# Side-chain recognition between a minibinder and a colicin immunity protein

The target was a colicin immunity protein from Pseudomonadota: MNIDHQRRYESPDDFFVLGGSVVMKVSADPAIAICVAAAEHGLVVARIEGGIWHNSGFEARLDCIWDGVDPPVDRRTTEQNNCAAADFVRSERKLHDAFVITAPPMAGWCSSYKPRKQ

The starting design was a 93-residue minibinder: MKSFSEIVREAAEKRVKRFEERLKKNGIPVKLELIDSDVSDELPVGRLKYYGETENYKVSLEILVSKESVEKYGPLSAMVKGEVEEKPKEKNQ

Structure prediction before any mutation:
């Protein structure tokens, strides 16, 4: 459960395995893959924020922000939304090389983006 | 004309609000409070640290803005480190 805050991740699988929503920095190609695959994982991409990666630090850019729909939303809306999120990253990757993706459960799971525990 | 300390404080306010928005969208409605700052017109680097808690999470946000960075990249850039830590839940396991 430990996301390395000094790392830009290159694997979309790490996002889903580690629960990367809100905090994980990923490169552009993984960010696109995450957006495309998110609906299969029950997630809607509610926000993308991008910037520039400097060695082990993230320079956040206020001019690289995309807002999607907020849960609860159905599967069809989620898929359409997440496609638009991927398109945003494709257009921004020329100028920005690190992205933070906020991807809550599409069903509106408010307390955590992890499976329930007893 | 804005002073360096004004630029730093404005940059921090925008980033705190945006981080709170991301957290809220992810089911973590936390209000972050300033717990440490080192900001003045006389320093080459301004640093602010914010902290907040919910029942299940500890959240911090650290923001660093340098005079050099503002001159080179403009006021839209800041080094930002956000952390979200899940609190331990033991007894009731």
């Amino acid at each position: 459960m430990n996301i390395d805050h000094q790392r830009r991740y290159e694997s979309p699988d790490d996002f889903f395995v580690l629960g990367g929503s809100v905090v994980m920095k990923v490169s552009a190609d993984p960010a696109i893959a995450i957006c495309v695959a998110a609906a299969e994982h029950g997630l809607v991409v509610a926000r993308i924020e991008g910037g520039i990666w400097h060695n082990s630090g993230f320079e956040a850019r206020l001019d690289c922000i995309w807002d999607g729909v907020d849960p609860p939303v159905d599967r069809r809306t989620t898929e359409q939304n997440n496609c638009a999120a991927a398109d945003f990253v494709r257009s921004e990757r020329k100028l920005h090389d690190a992205f933070v993706i906020t991807a809550p459960p599409m069903a509106g799971w408010c307390s955590s983006y992890k499976p329930r525990k007893q | 004309m804005k002073s360096f300390s004004e630029i730093v404080r404005e940059a921090a306010e925008k980033r705190v609000k945006r981080f709170e928005e991301r957290l809220k969208k992810n089911g973590i409605p936390v209000k972050l409070e300033l717990i440490d700052s080192d900001v003045s017109d006389e320093l080459p680097v301004g640093r602010l640290k914010y902290y907040g808690e919910t029942e299940n999470y500890k959240v911090s946000l650290e923001i660093l803005v340098s005079k050099e960075s503002v001159e080179k990249y403009g006021p839209l850039s800041a080094m930002v480190k956000g952390e979200v830590e899940e609190k331990p839940k033991e007894k009731n396991q």

All structures and outcomes described here were computed rather than measured, with binding judged from the predicted interfaces.

The site had two adjoining parts. Target residues Phe58, Ala60 and Leu62 offered a backbone edge, which hydrogen-bonded to the binder's fourth strand and the loop before it. Alongside, the binder's first helix crossed a target surface that mixed nonpolar Val22, Leu62 and Ile65 with charged Arg47, Glu49 and Asp70. Each mutant was compared with the reference, the best design up to that point.

## R15Y and L23V

In the first helix, Arg15 touched target Leu62 and hydrogen-bonded to the backbone of target Ala60, while Leu23 rested on target Val22. The double mutant ranked far better and became the reference.

Tyr15 kept the arginine's contacts and also lay against Ala60, whereas binder Val23 only grazed Val22. Nearby, binder Arg18 gained contacts with target Glu49 and the Arg61 backbone. An aromatic ring may have suited the nonpolar patch, although neither substitution was tested alone.

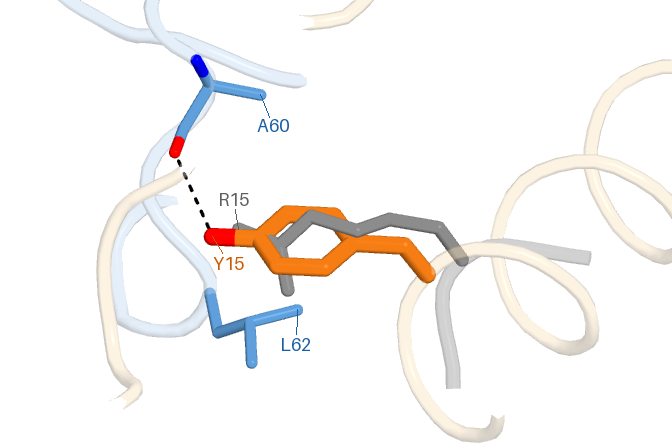
R15Y beside target Ala60 and Leu62, with the old side chain in gray, the new one in orange and target residues in blue. Only one of the repeated predictions is pictured each time, with dashes for its possible hydrogen bonds; only those that persist from model to model count as bonds in the text.

## K25E

Binder Lys25, in the same helix, touched target Ala46 and Arg47 and formed salt bridges with Asp67 and Asp70. Reversing its charge made predicted binding far weaker. The glutamate reached target Thr102 and Trp109 but sat close to Asp70, so attraction had probably given way to repulsion.

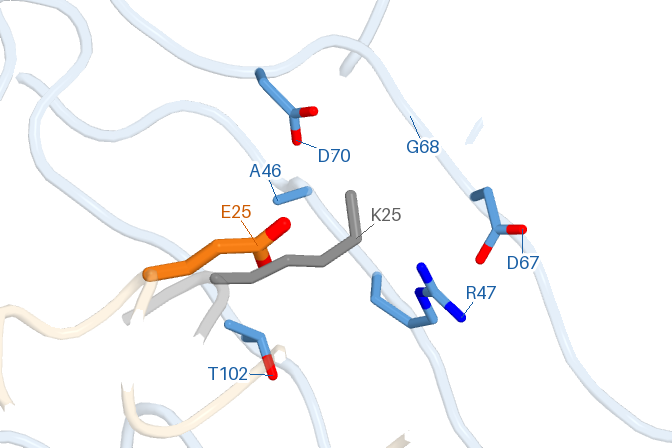
Binder K25E near target Ala46, Arg47, Asp67 and Asp70.

## S77P

Ser77, in the binder's fourth strand, hydrogen-bonded to target Glu59. The proline mutant ranked far worse and could not be placed reliably on the target. Proline lacks both the hydroxyl and a backbone NH, and its ring may also have distorted the strand.

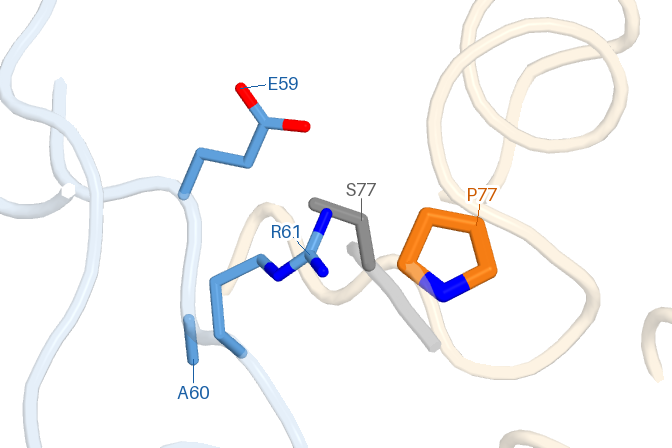
S77P laid onto the reference pose, with target Glu59, Ala60 and Arg61.

## R22L and Y73W

Arg22, in the first helix, lay against target Val22 and Val100 and formed a salt bridge with Glu49. Tyr73, in the second helix, touched target Arg61. The mutant underperformed by a wide margin in silico, and its position was uncertain. Loss of the salt bridge was a plausible cause, but the bulkier tryptophan could have contributed.

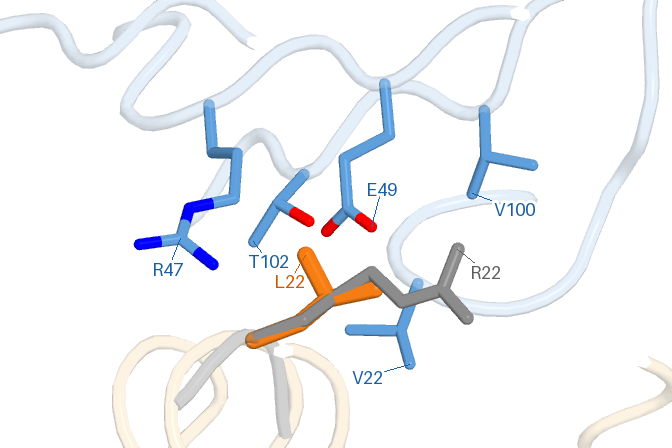
R22L laid onto the reference pose, near target Val22, Glu49 and Val100.

## S77V

Valine replaced binder Ser77, the hydrogen-bond partner of target Glu59. The modelled interaction got weaker. Val77 touched Glu59 without bonding to it, and the backbone hydrogen bond between binder Leu76 and target Leu62 disappeared. Since valine generally suits strands, the result suggested that serine's small, polar side chain mattered here.

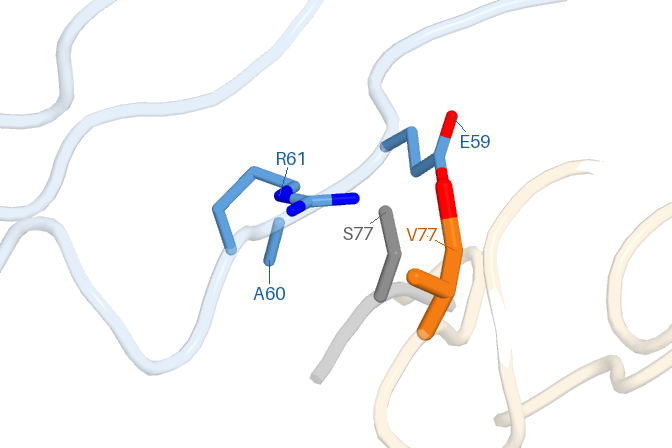
S77V beside target Glu59, Ala60 and Arg61.

## R22F

Binder Arg22, which paired with target Glu49 beside two target valines, was changed alone to phenylalanine. Predicted binding was far weaker, and no dependable arrangement of the complex emerged. A nonpolar ring apparently could not replace a side chain offering both an aliphatic stem and a charged tip.

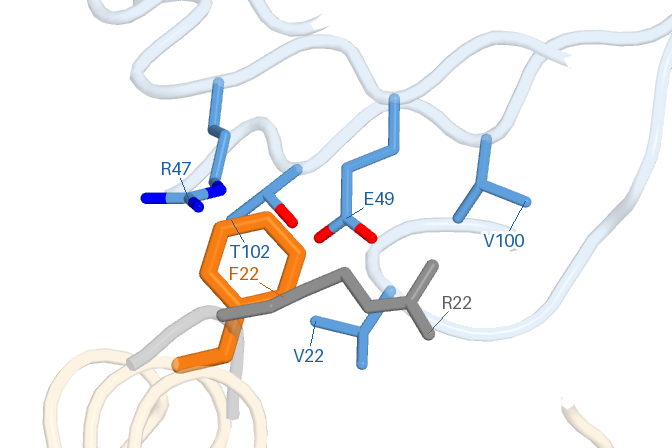
R22F among target Val22, Arg47, Glu49 and Val100.

## R18K and N26R

In the first helix, Arg18 formed a salt bridge with target Glu49, touched Leu62 and Ile65, and hydrogen-bonded to the target backbone at Arg61, Leu62 and Cys64. Binder Asn26 hydrogen-bonded to target Ser21 and touched Val22. Together the substitutions ranked far worse, leaving the binding geometry unresolved. A long arginine may have fitted poorly at position 26, though its effect could not be separated from that of the lysine.

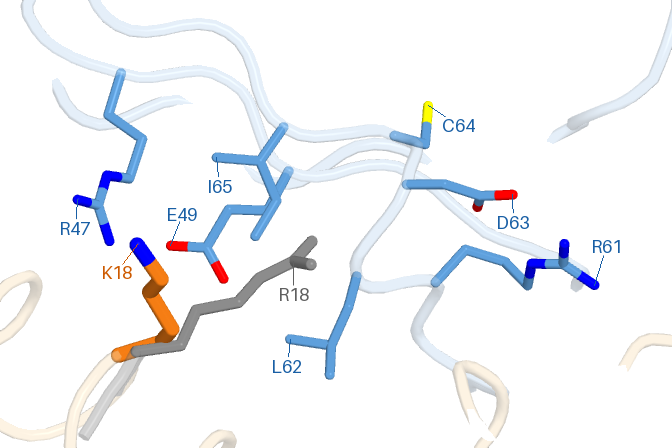
R18K with target Arg47, Glu49 and the stretch from Arg61 to Ile65.

## K14Y and R18Y

Tyrosines replaced two first-helix residues: Lys14, which touched target Leu62, and Arg18, with its bonds to target Glu49 and the nearby backbone. The modelled interaction became much weaker. No trustworthy contacts could be read, so crowding by the rings and loss of positive charge remained only possible explanations.

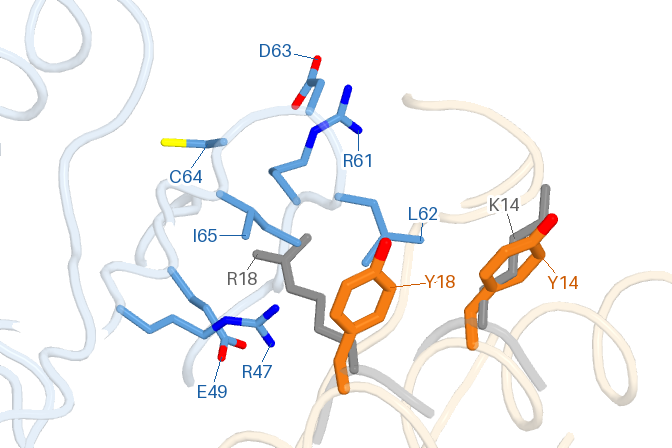
R18Y and K14Y near target Arg47, Glu49, Leu62 and Ile65.

## G82E

Gly82, in the fourth strand, hydrogen-bonded through its backbone to target His5. The glutamate mutant outperformed the reference in silico and was carried forward. Glu82 kept that bond and added a salt bridge to the target's Lys25. The new charge pair probably outweighed the accompanying loss of the hydrogen bond from binder Tyr15 to target Ala60.

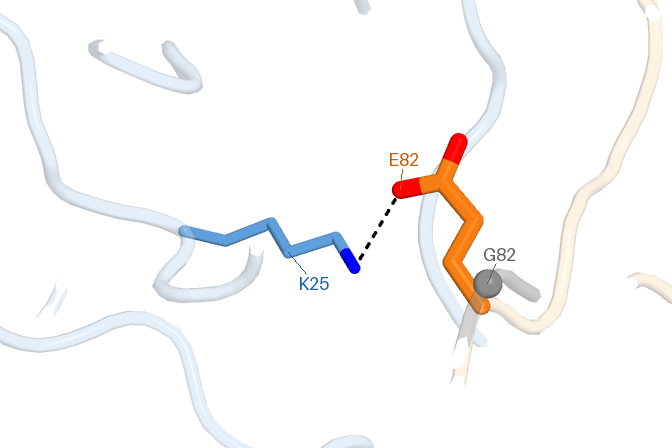
G82E beside target Lys25.

## E83M

The next strand residue, Glu83, leaned against target His5. With methionine there, predicted binding was about the same, and the substitution was not kept. Met83 made the same contact, which suggested that it did not depend on charge.

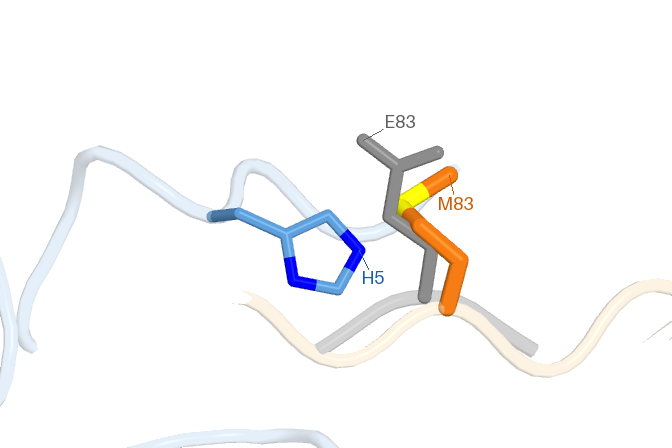
E83M beside target His5.

## K25E and M79N

In this reference, binder Lys25 touched target Arg47 and paired with Asp70. Met79, in the fourth strand, covered target His54, Gly57, Phe58 and Glu59. Replacing both gave a mutant that ranked far worse.

Glu25 formed a salt bridge with Arg47 but again lay near Asp70, while the shorter Asn79 scarcely reached the surface that methionine had covered. K25E alone had already been very costly, so the share due to M79N was unknown.

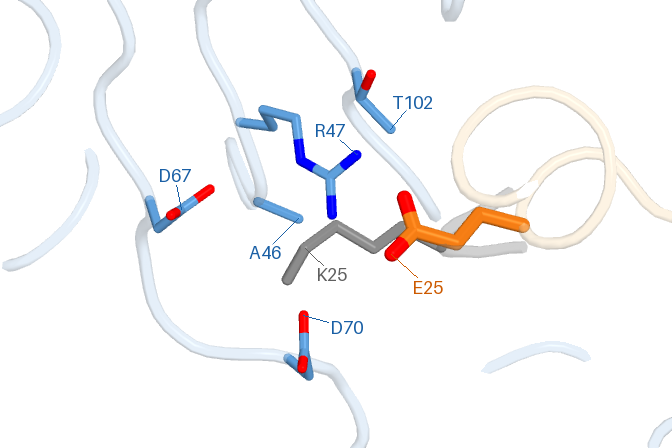
Binder K25E with target Arg47, Asp67, Asp70 and Thr102.

## P75T and K81H

Both binder positions were peripheral: Pro75, in the loop, brushed target Leu62, and Lys81, in the fourth strand, brushed target Gln6. Predicted binding was stronger, and the mutant became the reference.

Thr75 and His81 made equally slight contact. Elsewhere, binder Val23 settled against target Val22, while binder Arg18 and Ser69 lost hydrogen bonds. These shifts did not explain the gain.

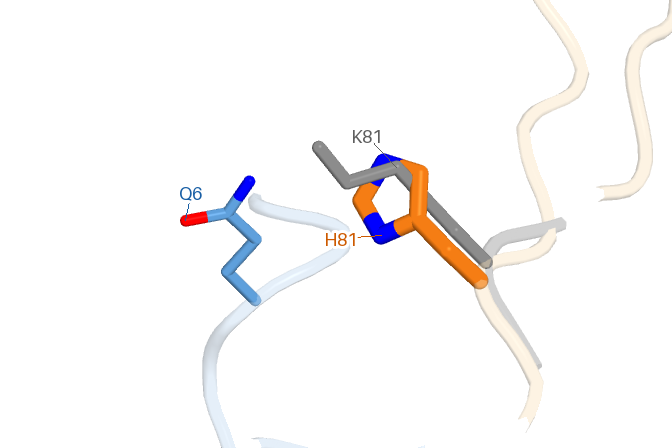
K81H beside target Gln6.

## Y15A and R22M

Binder Tyr15 lay over target Ala60 and Leu62, and binder Arg22 bonded to target Glu49 and the Val22 backbone. With both replaced, the modelled interaction got far weaker.

Ala15 hardly reached Leu62. Met22 still touched target Val22, Glu49 and Val100, but without the salt bridge or hydrogen bond. Either loss could have mattered, and the result agreed with the other nonpolar replacements of Arg22.

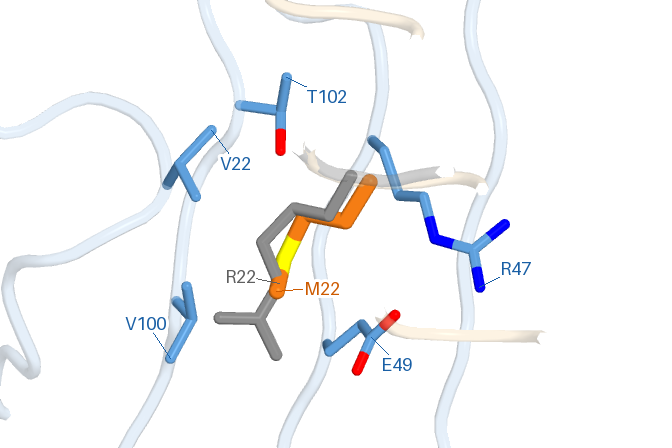
R22M among target Val22, Glu49, Val100 and Thr102.

## R18K and M79F

Binder Arg18 now rested against target Glu49, Leu62 and Ile65, close to the like charge of Arg47. Binder Met79 still spanned target His54 and Gly57 to Glu59. The double mutant ranked about level with the reference and was not retained.

Lys18 kept the contacts with Leu62 and Ile65, and Phe79 covered the same residues as methionine, so both appeared to be conservative changes. This cast suspicion on N26R in the earlier pairing with R18K, although the reference had since changed.

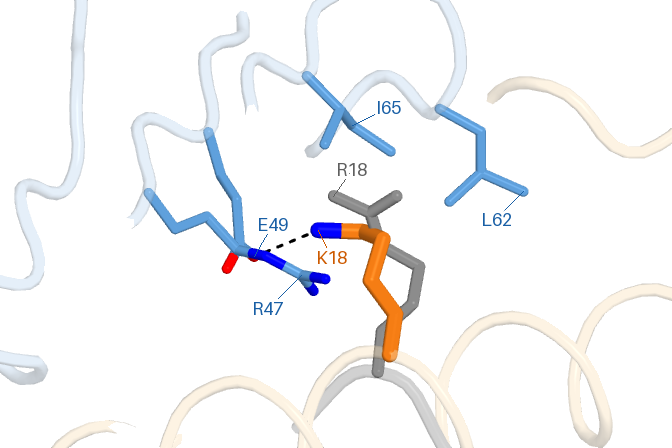
R18K beside target Arg47, Glu49, Leu62 and Ile65.

## Y73E

Tyr73, in the second helix, lay against target Arg61. Glutamate left predicted binding essentially unchanged, and tyrosine stayed. Glu73 did form a salt bridge with Arg61, but the cost of stripping water from the charges and losing the ring contact may have cancelled the benefit.

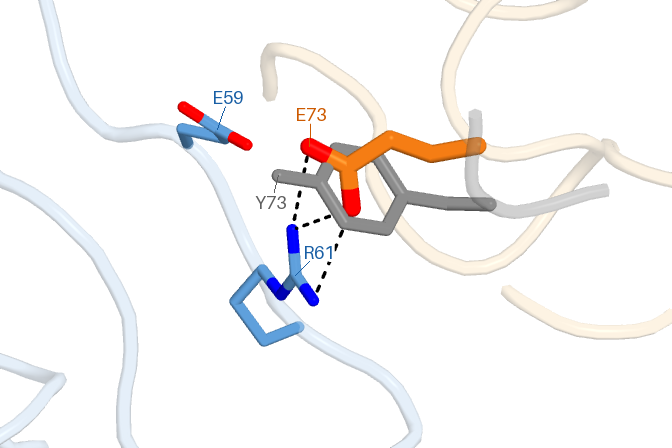
Y73E near target Glu59 and Arg61.

## L76K

The binder's loop residue Leu76 shared a backbone hydrogen bond with target Leu62. The lysine mutant performed much like the reference in silico and was not adopted. The bond persisted, consistent with a position that contributed mainly through its backbone.

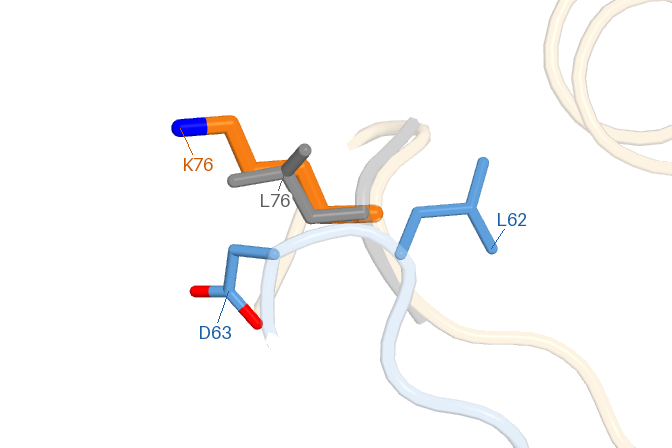
L76K beside target Leu62 and Asp63.

## The design with R15Y, L23V, P75T, K81H and G82E

The best design carried these five substitutions and ranked far better than the start, with a confidently predicted interface.

Its sequence was: MKSFSEIVREAAEKYVKRFEERVKKNGIPVKLELIDSDVSDELPVGRLKYYGETENYKVSLEILVSKESVEKYGTLSAMVHEEVEEKPKEKNQ

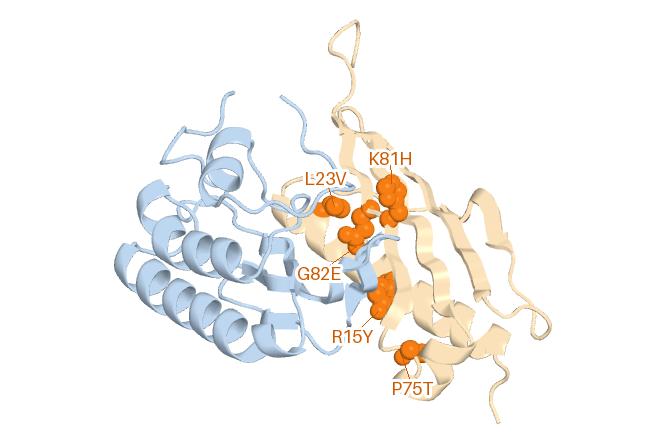
The final complex, with the target in pale blue, the binder in pale orange and side chains that differ from the start as orange spheres.

## What the target asked of a binder

On the binder's first helix, the predictions favored arginine at position 22, facing target Glu49, and lysine at 25, facing target Asp70. They also favored tyrosine at 15, over target Ala60 and Leu62, together with valine at 23. Position 18 appeared to accept either long, positive side chain, and the best design retained Asn26 against target Ser21.

Along the fourth strand, the predictions favored intact backbone pairing from binder residues 76, 78 and 80, serine at 77 for target Glu59, and glutamate at 82 for target Lys25. A large nonpolar residue appeared to suit position 79. Thr75 and His81 helped as a pair for unclear reasons, while positions 73, 76 and 83 tolerated the substitutions tried.

The changes most clearly disfavored were a nonpolar residue at binder position 22, a negative charge at 25, and proline or valine at 77. Tyrosines at 14 and 18, alanine at 15, arginine at 26 and asparagine at 79 were also suspect, although each was seen only in a double mutant.